User: The target is a DUF5067 domain-containing protein from Bacilli, possibly just one domain of it: MATVKILSTEVLEPSKEYFREKPQLVFTYETTNDSKKPLNGTNVWIACFEATQEGTDTINKLEVGMTPQEEKYASYLEHQLDDIKPGGTAKGIMAYDIEDPKAVVTLKATQGLAGKELGEKKIELQ

The starting design is an 85-residue minibinder: QKGELKFIRKFKIKIKKRYRKQMKKVDSDEDREEVYIVFATIMKVPKDKKSIEKVLDKLYRKYKSSGDSEAALEFLDELYKELLQ

Predicted complex (target, then binder):
Amino acid sequence: MATVKILSTEVLEPSKEYFREKPQLVFTYETTNDSKKPLNGTNVWIACFEATQEGTDTINKLEVGMTPQEEKYASYLEHQLDDIKPGGTAKGIMAYDIEDPKAVVTLKATQGLAGKELGEKKIELQ
Amino acid sequence: QKGELKFIRKFKIKIKKRYRKQMKKVDSDEDREEVYIVFATIMKVPKDKKSIEKVLDKLYRKYKSSGDSEAALEFLDELYKELLQ
């Protein structure tokens, strides 16, 4: 009932100015509401995506970090928590704190929290 | 608004600690997912106290009315306590 288009994928370095203690993997995206009811793009992303890194003995989920505050991201913050009208589109941004900057990140997509797996994307950090 | 950023940084450090504590208590995958949703949503809120209050109120009303997760309501109560300090 929603379409998510990833617009960019970036790795941001730590920054004292922006209170970033760890590198972050940052996705900018658009959510289109294909349903007949209002939708929140942030809820769609959280329900549909999971980011992990493979450790030696475990698969480690990346923790959501503080949203980047650099000016270039301001437009993605503006409406990301607002309801999207049927047929409407809104931008959003999701940042994950990176634990191992040398490990591949897997972004897994599903049809919802308990839904069908739709695919995976491997993201090289270096 | 540098003073506001300092408050938000301190607040988000505190909610990370509360989140980890709550996740240790939760026994079901459903409750873990709902607590995660609350945590992830709050981490995405812009850098001012009023915006955080609005999102907490919205989330609280959602879980209070639906009854979907007592664990999420407990976590939200802890977040209100941190915000009021």

Where do they meet?

Reply: Binder helix 2 lies across target I46, V64 and L113, and its K44 hydrogen-bonds to target Y29, T42, Q80 and the I93 backbone. Helix 1 rests on target F19 and forms salt bridges with target E21, E63 and D97. All structures and effects on binding here are computed predictions, not measurements.

User: The first step is V45M, where the helix 2 valine grazes target L81. Is it harmful or helpful?

Reply: Neither, by prediction, so the start remains the running best. Methionine only brushes target Q69 and L81, perhaps too lightly to matter, although binder T41 now meets L81.

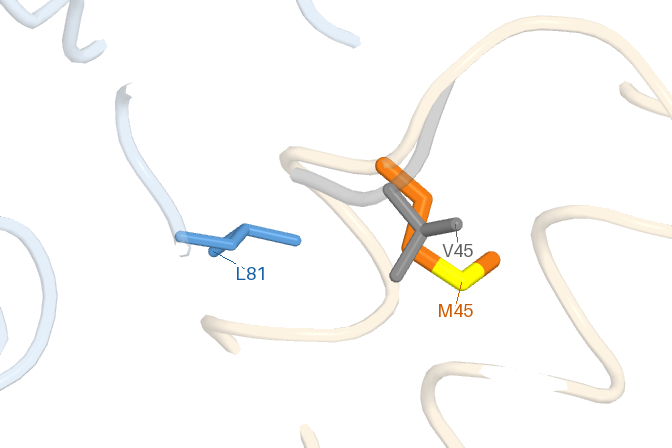
V45M beside target L81, with the old side chain gray, the new one orange and target residues blue. Each close-up shows one of several predicted models, with close polar atoms joined by dashes; a bond that most other predictions lack is treated as absent in the text.

User: Binder E33, in helix 2, leans on target L113. After E33V, is binding more or less avid?

Reply: Less avid, the prediction says. Valine still meets L113, but binder Y36 loses target V64. Valine's poor fit to helices, or the lost charge, may be responsible.

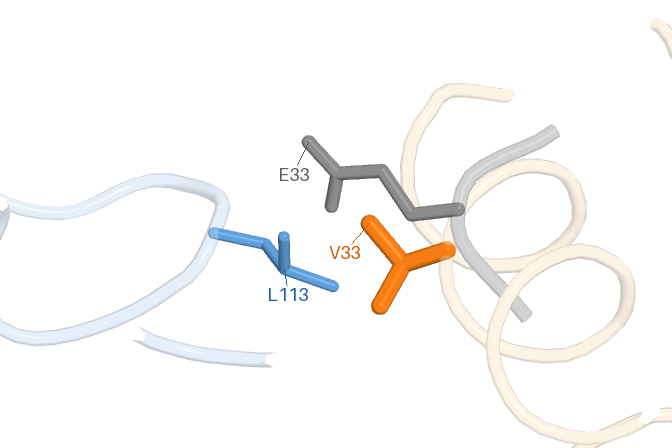
E33V beside target L113.

User: I only have budget for variants that improve binding. Does I37N with V45I qualify? In helix 2, I37 skims target I46 and L113, and V45 skims target L81.

Reply: It doesn't; predicted binding falls sharply, with no reliable placement of the binder. Polar asparagine may suit that greasy patch badly, but the edits aren't separated.

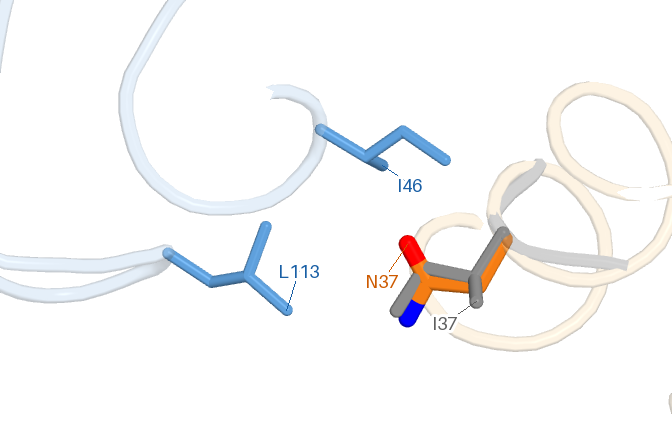
I37N, laid onto the earlier design's pose, with target I46 and L113.

User: Binder Y36 sits against target I46 and V64, and A40, a helical turn along, against I46. Is Y36L with A40L harmful or helpful?

Reply: Very harmful in the prediction, which leaves the binding arrangement uncertain. Losing the broad ring, crowding the alanine's space, or both could explain it.

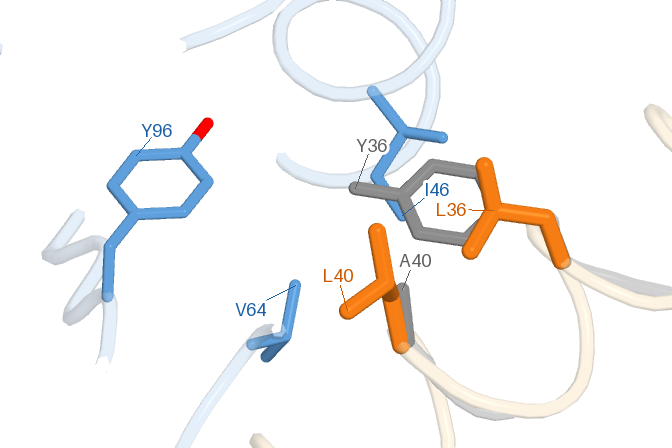
Y36L and A40L, laid onto the earlier design's pose, with target I46, V64 and Y96.

User: Binder E33 touches target L113, while loop residue K47 just reaches target Q69. After E33D with K47Y, is binding more or less avid?

Reply: More avid, as modelled, and this becomes the running best. D33 keeps L113, Y47 lies against target M66 and Q69, and binder M43 also gains M66. The ring plausibly covers that target loop better, though either edit could contribute.

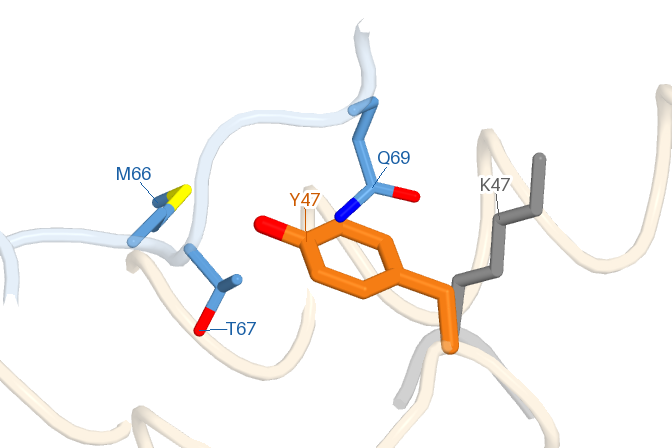
K47Y with target M66, T67 and Q69.

User: Binder I37 now rests on target L113. Does I37L earn a place in my budget?

Reply: It doesn't; predicted binding is about level, so I37 stays. Leucine trades L113 for target N43 and I46, apparently an even exchange.

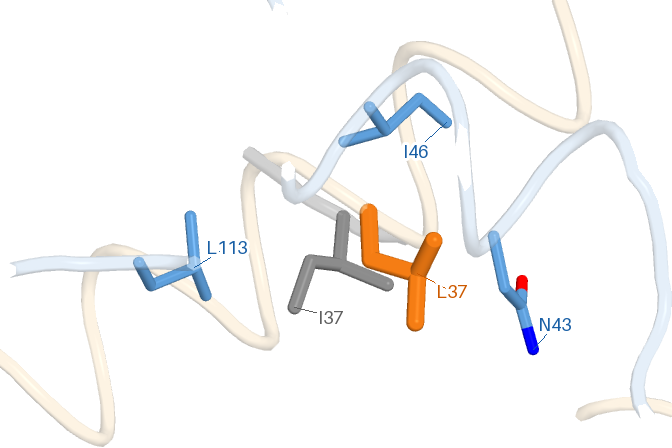
I37L with target N43, I46 and L113.

User: M43, in helix 2, covers target V64, G65 and M66, and its backbone hydrogen-bonds to target T67. Does M43K hurt or help?

Reply: It is predicted to hurt. Lysine contacts target E63 and V64, forming a salt bridge with the former and a hydrogen bond to the latter's backbone. Among other shifts, binder K16 switches from target D97 to E63, and binder R20 loses E63. The new polar pairings may not repay the lost nonpolar cover over M66.

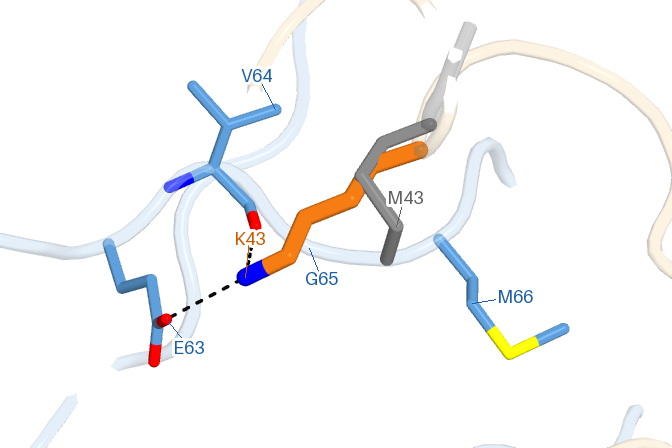
M43K with target E63, V64, G65 and M66.

User: Binder A40 nestles against target I46. After A40F, is binding more or less avid?

Reply: Far less avid, by prediction, and no dependable pose emerges. The helix probably lies too close to the target here to admit a phenyl ring.

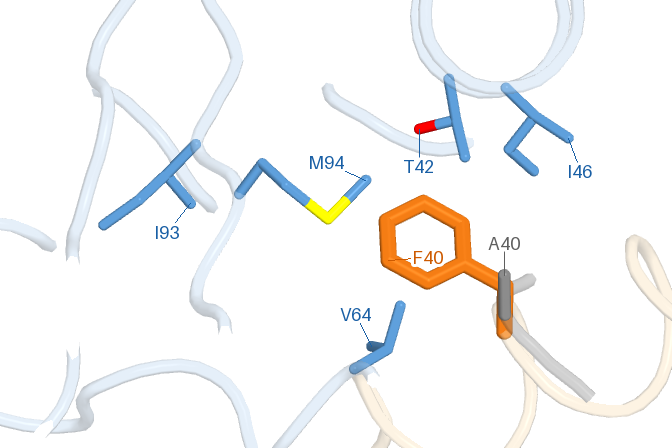
A40F with target T42, I46, V64, I93 and M94.

User: R20, in helix 1, forms a salt bridge with target E63, and binder Y47 covers target M66 and Q69. Does R20Y with Y47I qualify for the budget?

Reply: No, expected binding goes down. Y20 touches and hydrogen-bonds to E63, and I47 keeps both loop partners. Giving up the charge pair may be the cost, though the smaller loop residue could also matter.

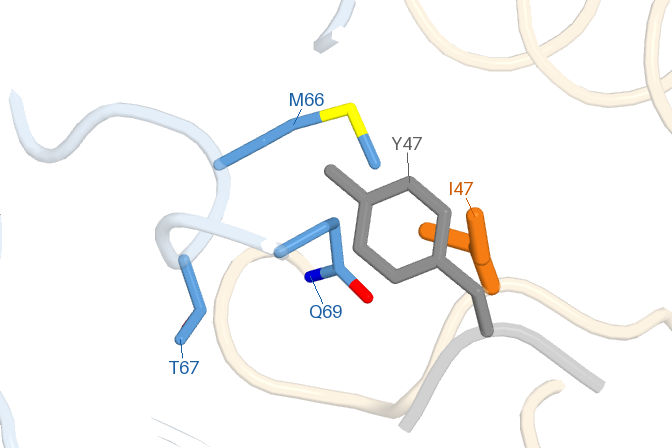
Y47I with target M66, T67 and Q69.

User: Binder K44 lies against target T42, Q80 and M94, hydrogen-bonding to target Y29, Q80 and the I93 backbone. Is K44F harmful or helpful?

Reply: Severely harmful, as computed, with no trustworthy pose. Phenylalanine's side chain cannot donate hydrogen bonds, so it likely leaves those polar partners unsatisfied.

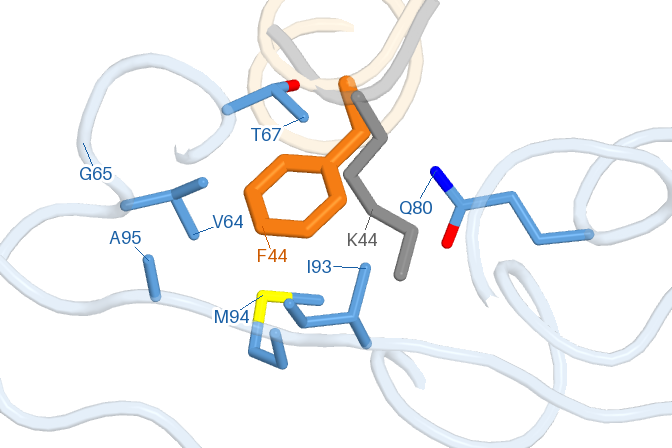
K44F with target V64, G65, T67, Q80, I93, M94 and A95.

User: K44L replaces that same lysine, and L5M replaces a helix 1 leucine touching target F19. With both, is binding more or less avid?

Reply: Less avid, the prediction suggests. M5 keeps F19, while L44 meets target V64 and M94 and bonds through its backbone to target T67. Binder Y36 loses target K61, and binder M43 loses V64. The missing lysine hydrogen bonds are a likely cause, though L5M isn't cleared.

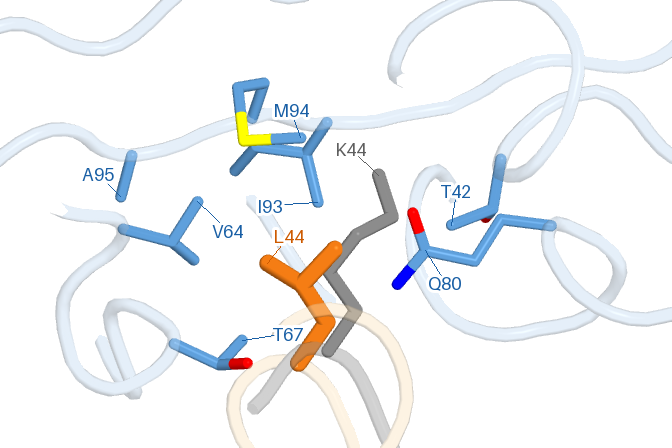
K44L with target T42, V64, T67, Q80, I93, M94 and A95.

User: K44Y puts tyrosine in place of that hydrogen-bonding lysine. Is it worth my budget?

Reply: No; modelled binding drops steeply, and the binder's position becomes unclear. A hydroxyl on a rigid ring seemingly cannot stand in for a charged amine on a flexible chain.

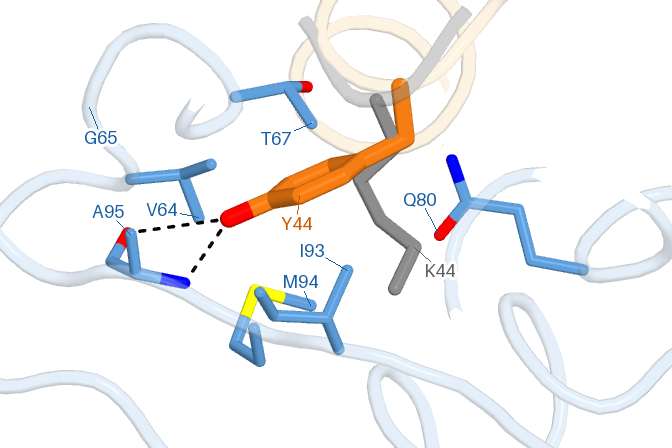
K44Y with target V64, G65, T67, Q80, I93, M94 and A95.

User: K12, in helix 1, touches target M66, and binder A40 touches target I46. Is K12Y with A40H harmful or helpful?

Reply: Harmful, going by the prediction. Y12 keeps M66 and H40 reaches target I46 and V64, but binder Y36 loses target K61 and V64. Histidine may crowd its neighbor, although this step doesn't isolate it.

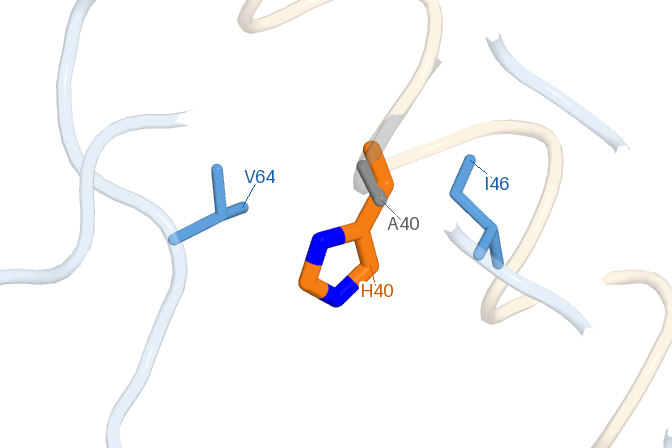
A40H with target I46 and V64.

User: Binder Y47 lies on target M66 and Q69. After Y47V, is binding more or less avid?

Reply: Apparently neither; predicted binding looks unchanged, and Y47 stays. Valine keeps only Q69, which suggests that the ring's contact with M66 isn't essential and may not explain the earlier gain.

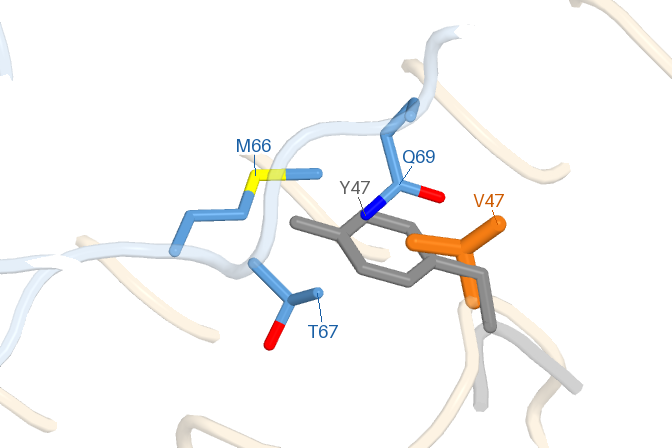
Y47V with target M66, T67 and Q69.

User: Binder loop residue P46 grazes target L77. Does P46A qualify for the budget?

Reply: It qualifies; predicted binding goes up, and the edit joins the running best. Alanine only brushes target M66, but binder T41 gains target L81 and binder K44 gains target V64. Binder K16 leaves target D97 to replace binder R20 at target E63, and binder K12 loses M66. Removing proline's constraint may let the binder settle differently.

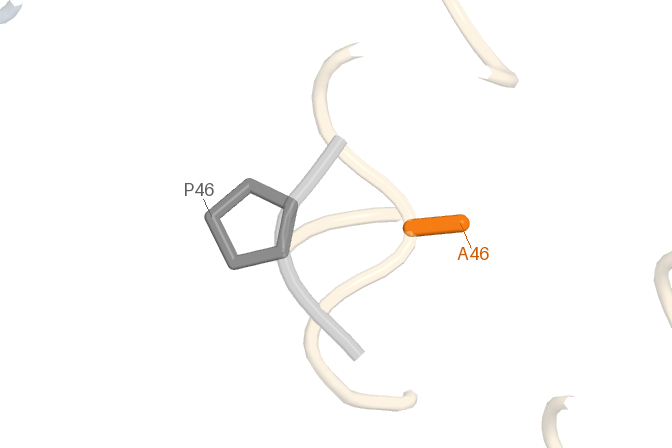
P46A, with the old binder laid onto the new pose and no target residue close enough to draw.

User: R9, in helix 1, forms a salt bridge with target E21, and binder V45 skims target L81. Is R9G with V45Y harmful or helpful?

Reply: Harmful, as modelled. Y45 hydrogen-bonds to target Q80 and rests on L81, but G9 has no lasting contact and binder T41 loses L81. The lost salt bridge and glycine's tendency to loosen helices may outweigh the gains.

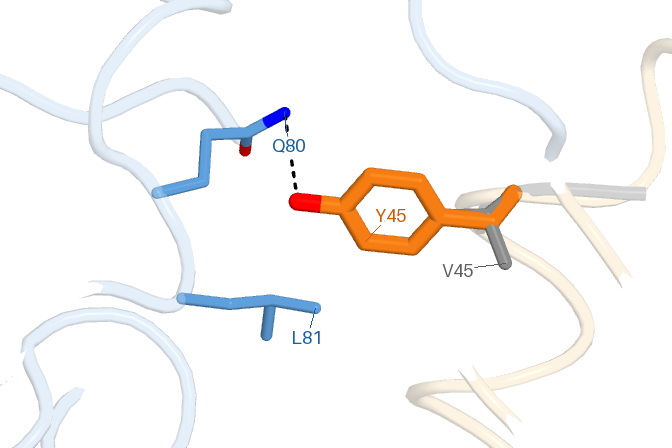
V45Y with target Q80 and L81.

User: Binder L5 rests on target F19, while binder I37 now only grazes target N43, I46 and L113. After L5Y with I37L, is binding more or less avid?

Reply: More avid, by prediction, making this the running best. Y5 keeps F19 and adds a hydrogen bond to target E21, L37 settles against N43 and I46, and binder V55 gains target L81. Tyrosine's dual role is a plausible cause, since I37L alone looks neutral, but that comparison comes from an earlier design.

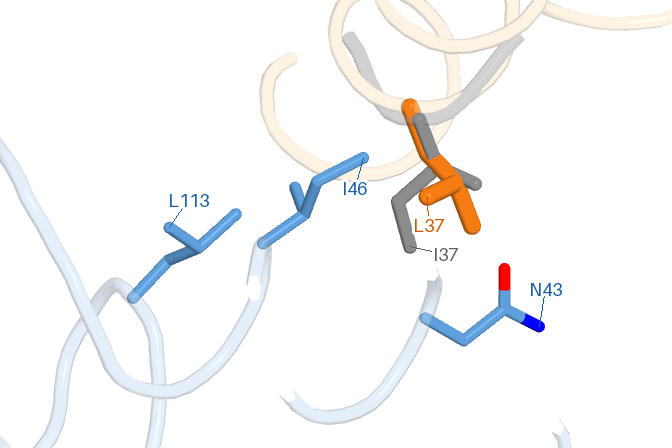
I37L with target N43, I46 and L113.

User: Which design is best overall?

Reply: The one carrying L5Y, E33D, I37L, P46A and K47Y. It is predicted to bind far better than the start, with a confidently modelled interface: QKGEYKFIRKFKIKIKKRYRKQMKKVDSDEDRDEVYLVFATIMKVAYDKKSIEKVLDKLYRKYKSSGDSEAALEFLDELYKELLQ

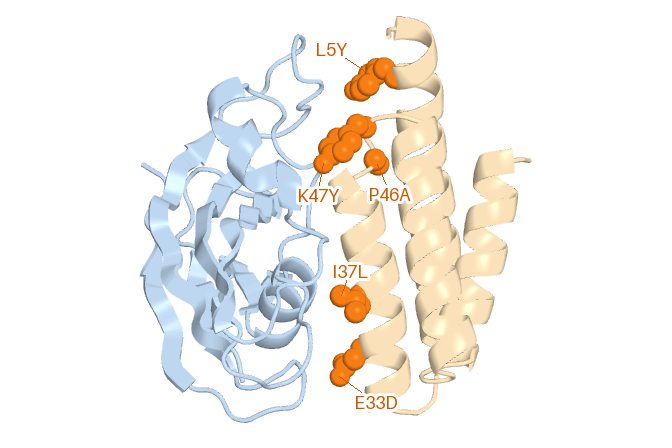
The whole final complex, with the target pale blue, the binder pale orange and side chains that differ from the start as orange spheres.

User: What does this target want from a binder?

Reply: The predictions favor a close-fitting helix 2. At binder position 44 they favor lysine, which lies along target T42, V64 and M94 and hydrogen-bonds to target Q80 and the I93 backbone. Position 40 does best as small alanine, with Y36 and L37 covering target I46 and an acidic residue at 33 beside target L113.

On helix 1, the favored design has Y5 against target F19 and E21, and positive R9 and K16 facing target E21 and E63. In the binder loop, alanine is preferred to proline at 46, while 47 accepts tyrosine or valine. Binder T41, V55 and K58 gather around target L81.

The predictions argue against rings at 40 or 44, lysine at 43 and valine at 33. Less certainly, since these edits come in pairs, they also discourage asparagine at 37, leucine at 36, 40 or 44, and glycine at 9.